Biochemist: The site on ATP synthase subunit delta from Gammaproteobacteria is mostly helical, with greasy side chains lying among charges and amides. How does a nanobody cover the former while accommodating the latter?

The target sequence is: MASYTTIARPYAKAIFELAQAGKAYAAWSEALALLAQVVSDERVKVMLKNPNAARAQRAEILLAIIEGNVNKSIVTQVNNTLSLLAENGRLLVLPAIAESYEALRAEAESSITAIVIAAQPVESQQLTAIADALGKRLSKKVTIEQEIDPSLIGGAIIKAGDWVIDGSVKGQLTKLAQTLIR

The starting nanobody is: QVQLQESGGGLVQAGGSLRLSCTTSGLTSPAMYLSWFRQAPGEEREFVGAILWRVPYTDYADSVKGRFTISRDNAKNTFYLQMNSLKTEDTAVYYCAALDLRGIVTGKEYVYWGQGTQVTVSS

Backbone model:
Amino acid sequence: MASYTTIARPYAKAIFELAQAGKAYAAWSEALALLAQVVSDERVKVMLKNPNAARAQRAEILLAIIEGNVNKSIVTQVNNTLSLLAENGRLLVLPAIAESYEALRAEAESSITAIVIAAQPVESQQLTAIADALGKRLSKKVTIEQEIDPSLIGGAIIKAGDWVIDGSVKGQLTKLAQTLIR
Amino acid sequence: QVQLQESGGGLVQAGGSLRLSCTTSGLTSPAMYLSWFRQAPGEEREFVGAILWRVPYTDYADSVKGRFTISRDNAKNTFYLQMNSLKTEDTAVYYCAALDLRGIVTGKEYVYWGQGTQVTVSS
């Protein structure tokens, strides 16, 4: 049986995309925190688990409880989200959805550290230029750290999280050799 | 201010039926949780069943399922407990209660109680 975290992931991603598109991260954080709180209440859990309550009624229970406490800019999206979760029997997953959403929000709003690896020390002016260029590309505040790898012939490797830009002479020669073998 | 008044209690023979009424005032929330409790002498109050004021949701204790039905008439600000197939163990003072579930998010929870109405089921 899939865990709540696994089930929550696609819902949190969809909500995150709505929040990003609408520039409404904070409004969604508030709404999801309220919903997680409501769903975690034992009286509400009894109502959501009651086999005599139709799935649409379960969404109506949550909507009635949070009425007036949701930012007007997202109310329609919140209502639609609750109806979808109710149809899929996923209302009890809301606390895990809220947690996964906050992780996505935190990543989108955080700064990133990029490591510049070069054969020789890079001047501070060049490091600042790299940080500014990466910041514009990634829409994040970029902090640069430098590492020296004398085995590089020239150029630089830039690593940030899971991605790598290999602009080293060594990497360029490897790519050229692969092209010539064709 | 929420106020509650029960009526309809009395003496009834086992196997019989009785309908209790709870007249309400001051209900402003769609998430008003309206419930019936009962208390036999020397015992703690026991949940009987509940209804939401503006959402079609009901719930019942296992001991009364199939015998008791809760309904509402929003126009009269009244909700009801229909008790069928009554047993001597149903003898108790019956109370209606109201709770605004929005208190979960506001932190302002208070249960409003009626005065109670006696139901006596004779063998």
């Amino acid at each position: 049986m899939a865990s709540y975290t696994t089930i929550a992931r696609p819902y949190a991603k969809a909500i995150f995309e709505l929040a990003q598109a609408g520039k409404a991260y904070a409004a969604w954080s508030e709404a999801l925190a309220l919903l997680a709180q409501v769903v975690s209440d034992e009286r509400v859990k009894v109502m959501l688990k009651n086999p005599n309550a139709a799935r649409a009624q379960r969404a109506e229970i949550l909507l009635a409880i949070i009425e007036g406490n949701v930012n007007k800019s997202i109310v329609t999206q919140v209502n639609n989200t609750l109806s979808l979760l109710a149809e899929n029997g996923r209302l009890l997953v809301l606390p895990a959805i809220a947690e996964s959403y906050e992780a996505l929000r935190a990543e989108a709003e955080s700064s990133i550290t990029a490591i510049v690896i070069a054969a020789q020390p890079v001047e501070s002016q060049q490091l600042t230029a790299i940080a500014d260029a990466l910041g514009k590309r990634l829409s994040k505040k970029v902090t640069i750290e430098q590492e020296i790898d004398p085995s590089l012939i020239g150029g630089a490797i830039i690593k940030a999280g899971d991605w790598v830009i290999d602009g080293s002479v060594k990497g360029q020669l490897t790519k050229l050799a692969q092209t010539l073998i064709r | 201010q929420v106020q509650l008044q029960e009526s309809g209690g009395g003496l009834v023979q086992a196997g019989g039926s009785l309908r209790l009424s709870c007249t309400t005032s001051g209900l402003t929330s769609p998430a008003m949780y309206l419930s019936w409790f009962r208390q036999a002498p020397g015992e703690e109050r026991e949940f009987v069943g509940a209804i939401l004021w503006r959402v079609p949701y009901t719930d019942y204790a296992d001991s009364v399922k199939g015998r008791f039905t809760i309904s509402r008439d929003n126009a009269k600000n009244t909700f009801y407990l229909q008790m069928n197939s009554l047993k001597t163990e149903d003898t108790a003072v019956y109370y209606c209660a109201a709770l605004d579930l929005r208190g979960i998010v506001t932190g302002k929870e208070y249960v409003y109680w009626g005065q109670g109405t006696q139901v006596t089921v004779s063998s």

Structural biologist: Every structure and outcome here is computed, with no binding measured. Numbering runs sequentially along each chain, following no antibody scheme. At the start, the binder's CDR1 lies against target M47, A64 and I65, CDR2 covers residues from M47 to I61, and CDR3 reaches from L34 and R43 across to I65.

Biochemist: How does the first trial, binder changes P30K/P56D/L99T, compare with the start: better, worse or equivalent?

Structural biologist: Better, by prediction, so it becomes the incumbent, the design that further changes build on. The contacts don't readily explain why. Binder P30 rests on target A64, and P56 makes a backbone hydrogen bond to target Q57, whereas their replacements only graze those partners. Binder position 99 skims target R43 either way. Elsewhere, binder Y33 and L101 settle against R43, and binder D59 loses its hydrogen bond to target N50. No single change can take the credit.

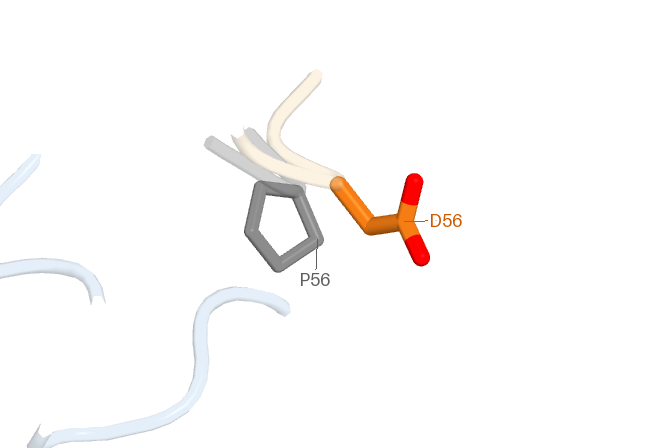
Binder change P56D, with the old binder overlaid on the new pose, shows the old side chain in gray and the new in orange, with no target residue (blue in close-ups) near enough to draw. These views use one predicted model apiece and draw its polar contacts as dashes; the discussion ignores those that don't recur across predictions.

Biochemist: Is E109D tolerated without loss of affinity?

Structural biologist: No, predicted affinity falls. Both acids form a salt bridge with target R43, but the shorter aspartate also sits near target D41, which probably repels it. Binder A31 loses touch with target A64 as well.

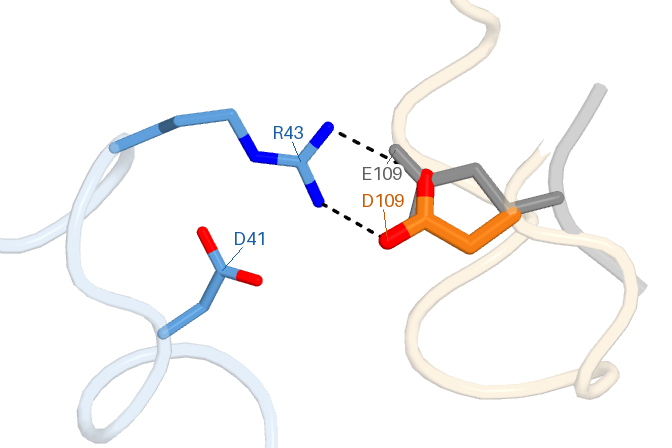
Binder change E109D is shown with target D41 and R43.

Biochemist: Does R102Y weaken or strengthen the association?

Structural biologist: It weakens it in the model. Arginine lies against target I65, while tyrosine hydrogen bonds to target N69 instead. Binder K30 gains a salt bridge to target E67, but packing is lost at target Q37, R43 and Q57. The new polar contacts apparently don't repay those losses.

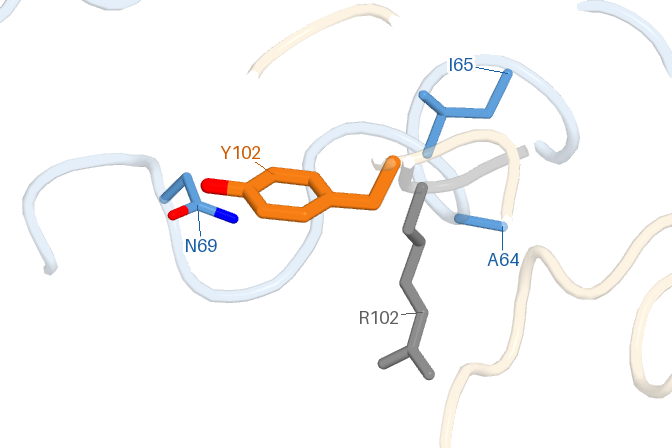
Binder change R102Y is shown with target A64, I65 and N69.

Biochemist: Is Y33R/Y57M/V105F a better, worse or equivalent binder?

Structural biologist: Far worse, as predicted. Binder M57 adds contacts with target A53 and I61, and F105 with target I65 and N69. However, R33 hardly reaches target R43, where tyrosine packs, and binder I104 loses its backbone hydrogen bond to target Q37. Bringing two arginines together may hurt, though this trial can't isolate that.

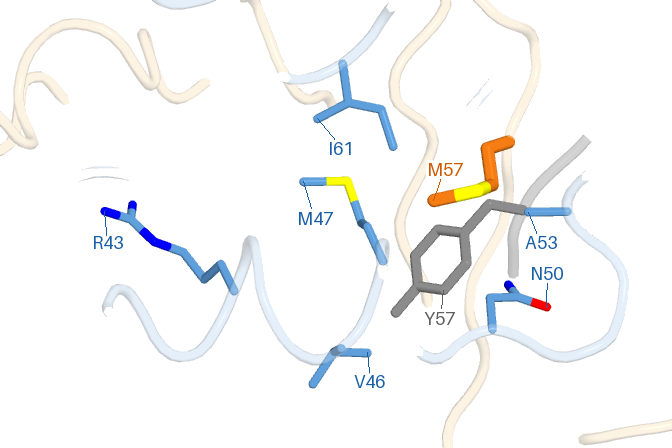
Binder change Y57M is shown with target M47, N50, A53 and I61.

Biochemist: Can the binder take Y33F/L52E/E109F and keep its affinity?

Structural biologist: No, predicted affinity drops sharply, and no reliable complex emerges. In the incumbent, L52 touches target I61, while Y33 and E109 engage target R43. Placing a carboxylate against isoleucine and removing the salt bridge are both plausible causes.

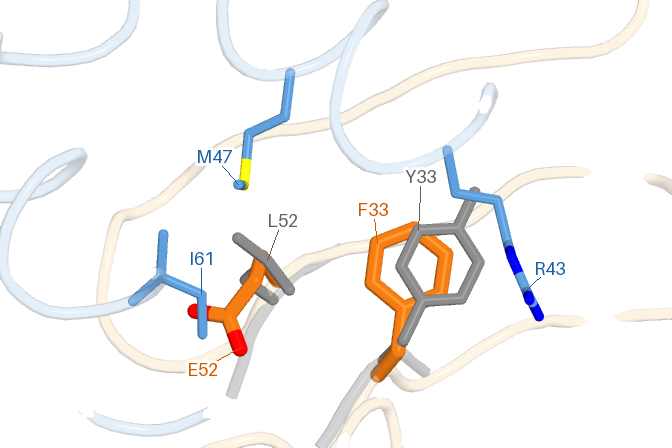
Binder changes L52E and Y33F are shown with target R43, M47 and I61.

Biochemist: Does V105L loosen or tighten the association?

Structural biologist: It loosens it greatly in the prediction, leaving the binder's placement uncertain. Valine sits against target L34 on a helix. Leucine is also nonpolar but is longer and branches farther out, so I infer that shape matters here.

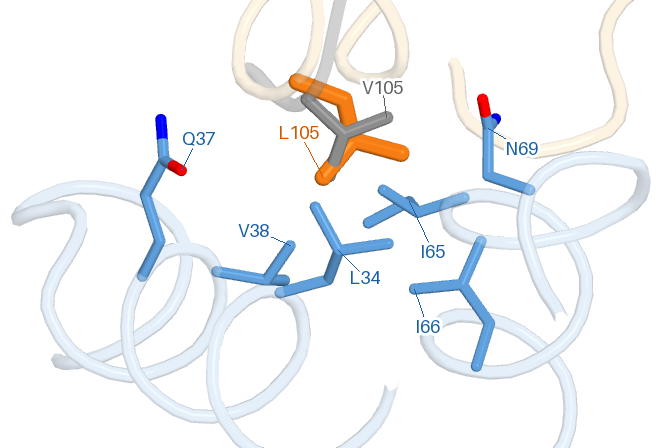
Binder change V105L is shown with target L34, V38, I65 and I66.

Biochemist: How would you rate Y33D/L101Y/R102Y against the incumbent?

Structural biologist: Far worse in computed binding, with no trustworthy pose to inspect. The original binder residues cover target R43 and I65, with L101 touching both. R102Y is already unfavorable alone, and the other changes may disrupt that cover further.

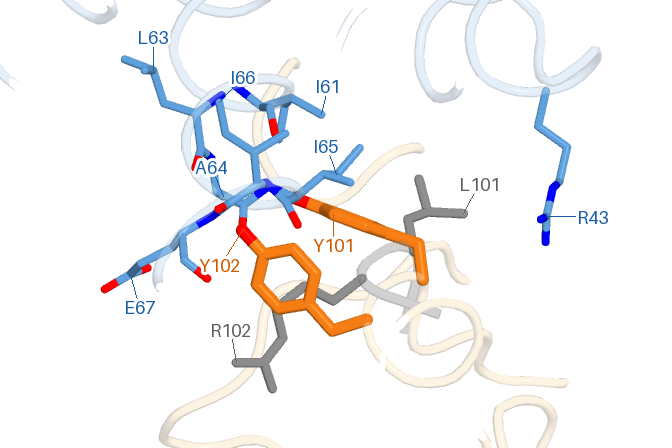
Binder changes R102Y and L101Y are overlaid on the earlier pose near target R43, I61 and I65.

Biochemist: Does affinity survive V105D?

Structural biologist: No, a large loss is predicted, and the model can't settle on a complex. Aspartate is close to valine in size, but burying its charge beside target L34 would probably mean shedding water without compensation.

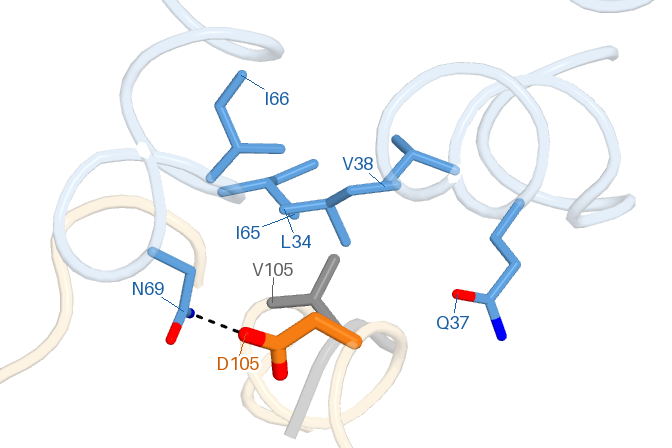
Binder change V105D is shown with target L34, V38, I65 and I66.

Biochemist: Does V55T/Y57D/V105F weaken or strengthen binding?

Structural biologist: It weakens predicted binding severely, with no dependable pose. In the incumbent, V55 touches target Q57 and I61, Y57 touches target M47 and N50, and V105 touches target L34. A more polar CDR2 and a bulkier CDR3 could each contribute.

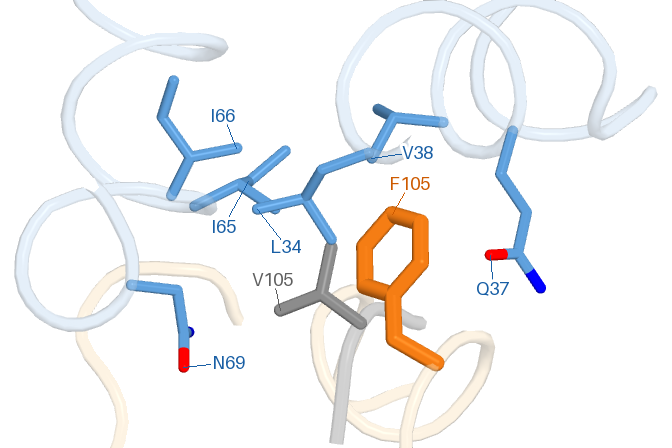
Binder change V105F is shown with target L34, I65 and N69.

Biochemist: Evaluate V55P/V105I/E109D: better, worse or equivalent?

Structural biologist: Worse, the model says. Binder P55 adds target E60 to valine's contacts, and I105 keeps target L34 while reaching N69. Binder D109 again approaches the like charge of target D41, which may account for the decline. The pose survives with isoleucine, hinting that valine-like branching suits position 105.

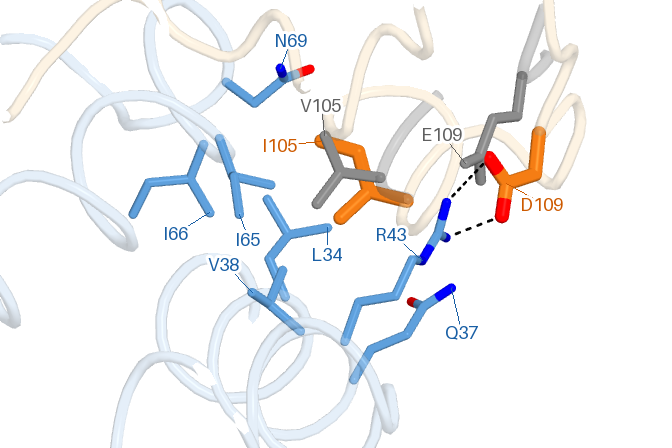
Binder changes V105I and E109D are shown with target L34, R43 and N69.

Biochemist: Is V55F tolerated without loss of affinity?

Structural biologist: Yes, and predicted affinity even improves, making this the incumbent. Phenylalanine keeps valine's contacts with target Q57 and I61 and extends to E60 and A64. These residues line one face of a helix, and the broad ring probably buries more of it.

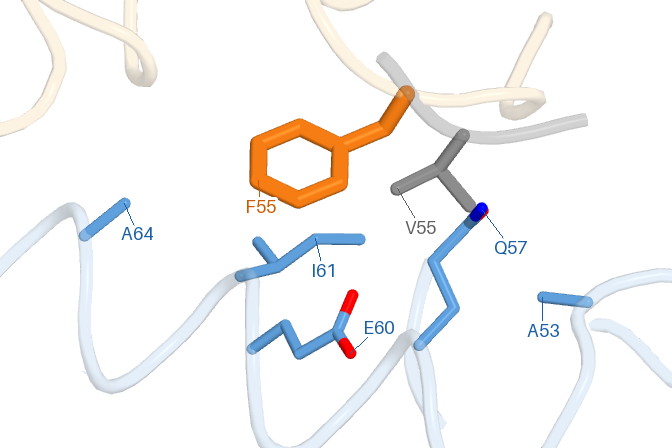
Binder change V55F is shown with target Q57, E60, I61 and A64.

Biochemist: What does Y33R/F55K/Y57I do to the strength of association?

Structural biologist: It greatly reduces it in the model, and no credible arrangement remains. The binder gives up aromatic rings that lie on target R43, the helix around I61, and M47 and N50. Lysine might in principle pair with target E60, but nothing suggests that this replaces the packing.

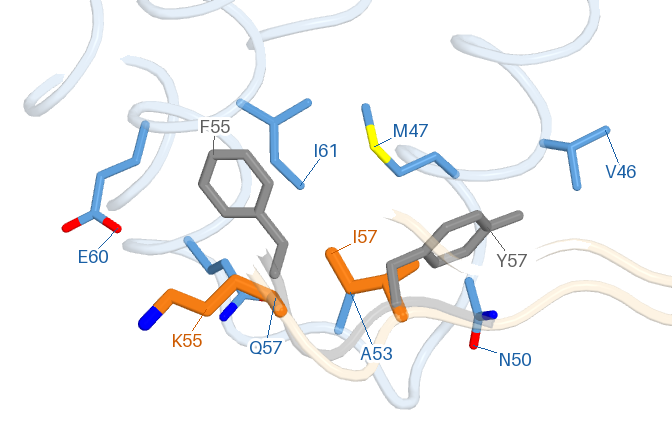
Binder changes F55K and Y57I are overlaid on the earlier pose near target M47, N50, E60 and I61.

Biochemist: Is Y57W better, worse or equivalent?

Structural biologist: About equivalent in predicted binding, so the incumbent keeps tyrosine. Either ring rests on target M47 and N50. Binder Y33 and L52 also gain contact with M47, without evident benefit.

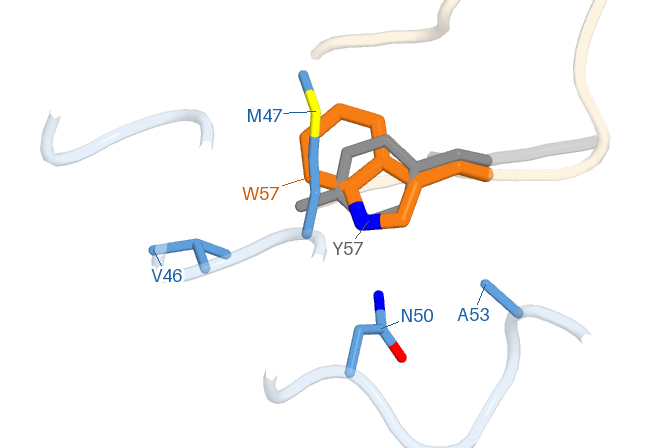
Binder change Y57W is shown with target V46, M47, N50 and A53.

Biochemist: Can the binder accept Y110E without losing affinity?

Structural biologist: Yes, its computed affinity rises, and this becomes the incumbent. Neither residue makes steady contact with the target. Binder T58, over in CDR2, gains a backbone hydrogen bond to target N50, so the effect may be indirect, but the contacts don't show how.

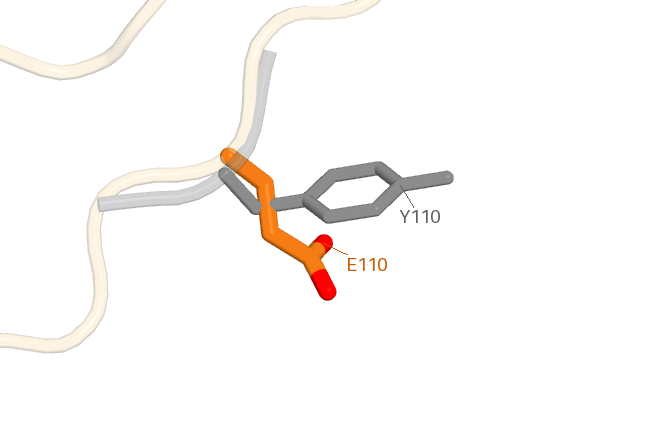
Binder change Y110E is shown with no target residue near enough to draw.

Biochemist: Does A31Y/D56E/I104Q weaken or strengthen the association?

Structural biologist: It weakens it markedly, by prediction. Binder A31 touches target A64 and I65, while tyrosine keeps only A64. E56 lacks the backbone hydrogen bond that D56 now makes to target Q57. Q104 keeps isoleucine's backbone bond to target Q37 but no longer packs against it. A new salt bridge from binder R54 to target E60 apparently can't offset these losses.

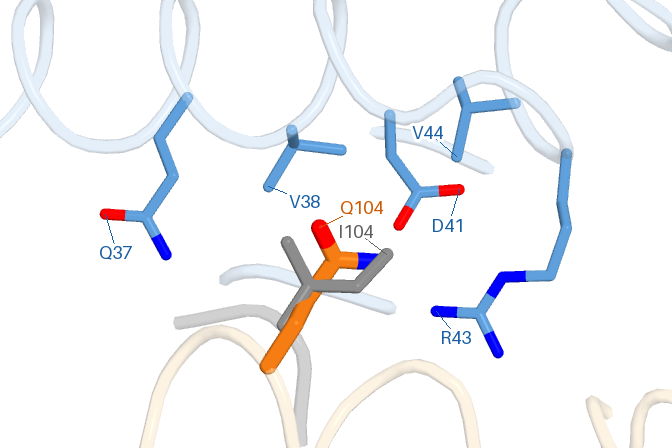
Binder change I104Q is shown with target Q37, V38 and D41.

Biochemist: Where does F55V stand against the incumbent?

Structural biologist: Far below it in predicted binding. Valine holds target Q57 and I61 but gives up E60 and A64. Binder A31 and L52 also lose their contacts with that helix, suggesting that the ring helps seat its neighbors.

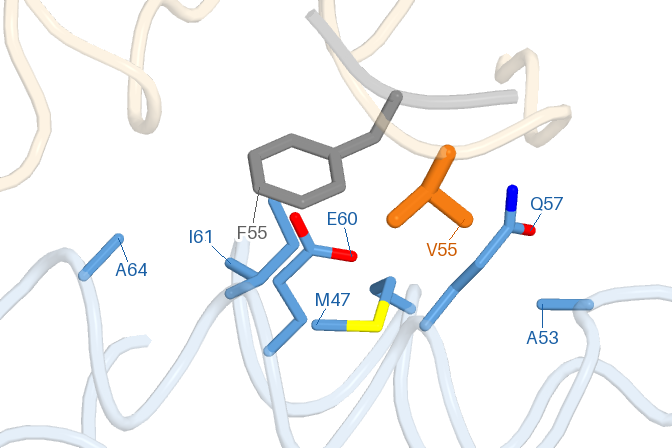
Binder change F55V is shown with target Q57, E60, I61 and A64.

Biochemist: Is R102K tolerated?

Structural biologist: Yes, with expected affinity about unchanged, and the incumbent keeps arginine. Both residues lie against target I65, probably through the hydrocarbon stretch they share.

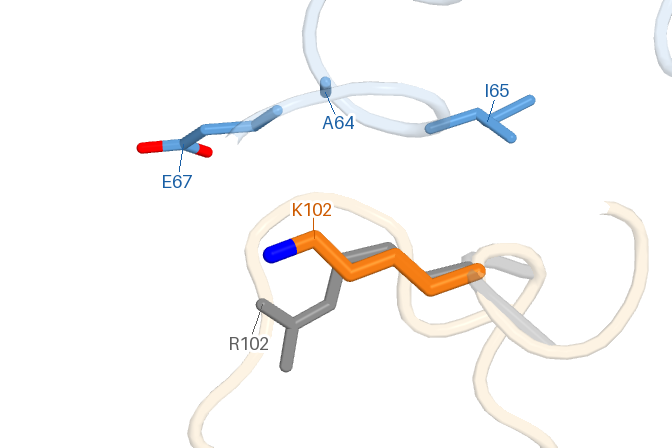
Binder change R102K is shown with target A64, I65 and E67.

Biochemist: Does L52V/Y57N/L101D make the association weaker or stronger?

Structural biologist: Much weaker in the prediction, with no well-defined complex. Binder L52 and Y57 both touch target M47, and L101 spans target R43 and I65. Shortening the first two and charging the third probably strips away nonpolar cover, though their shares can't be separated.

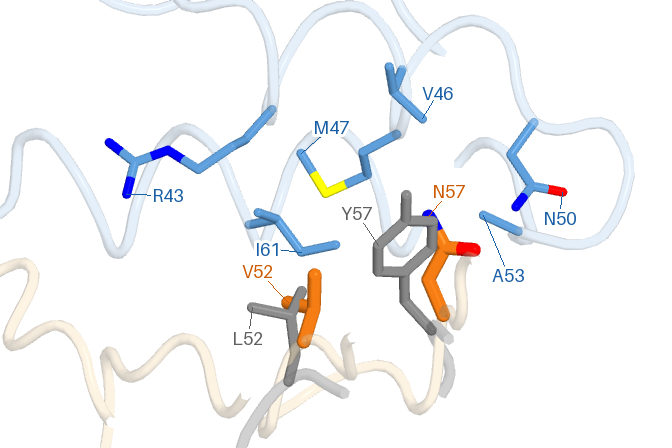
Binder changes Y57N and L52V are overlaid on the earlier pose near target M47, N50 and I61.

Biochemist: Which design comes out best overall?

Structural biologist: The one carrying P30K/V55F/P56D/L99T/Y110E. It is predicted to bind far better than the start, and its interface is modelled with confidence.

Its sequence is: QVQLQESGGGLVQAGGSLRLSCTTSGLTSKAMYLSWFRQAPGEEREFVGAILWRFDYTDYADSVKGRFTISRDNAKNTFYLQMNSLKTEDTAVYYCAATDLRGIVTGKEEVYWGQGTQVTVSS

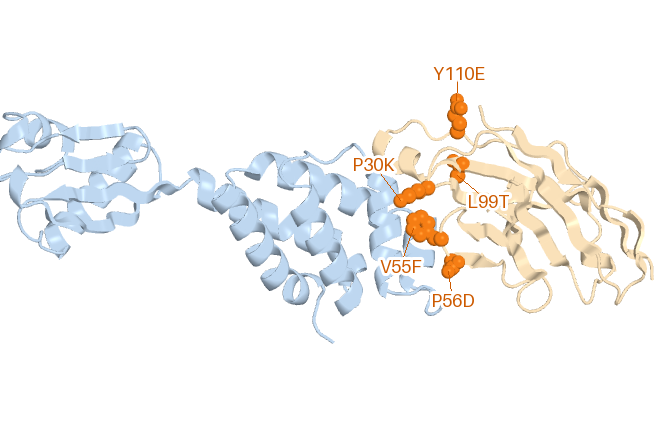
The whole final complex shows the target in pale blue and the binder in pale orange, with side chains that differ from the start as orange spheres.

Biochemist: So what does this target want from a binder?

Structural biologist: The predictions favor well-fitted nonpolar cover, supported by a few polar links. The clearest preferences on the binder are phenylalanine at 55, along the target helix from Q57 to A64, and valine at 105, against target L34. Position 57 takes tyrosine or tryptophan over target M47 and N50, and 102 takes arginine or lysine against target I65. Glutamate at 109 is favored for pairing with target R43, and glutamate at 110 helps without steady contact.

Binder A31, Y33, L52, L101 and I104 complete the packing, though their replacements appear only in combinations, so their individual needs are less certain. Backbone hydrogen bonds link binder D56, T58 and I104 to target Q57, N50 and Q37, respectively.

The predictions disfavor leucine or aspartate at binder 105, tyrosine at 102, the shorter acid at 109, and combinations that put charges in place of the nonpolar and aromatic packing residues. Added contacts alone are a poor guide, since several variants gain them and still fall in predicted affinity.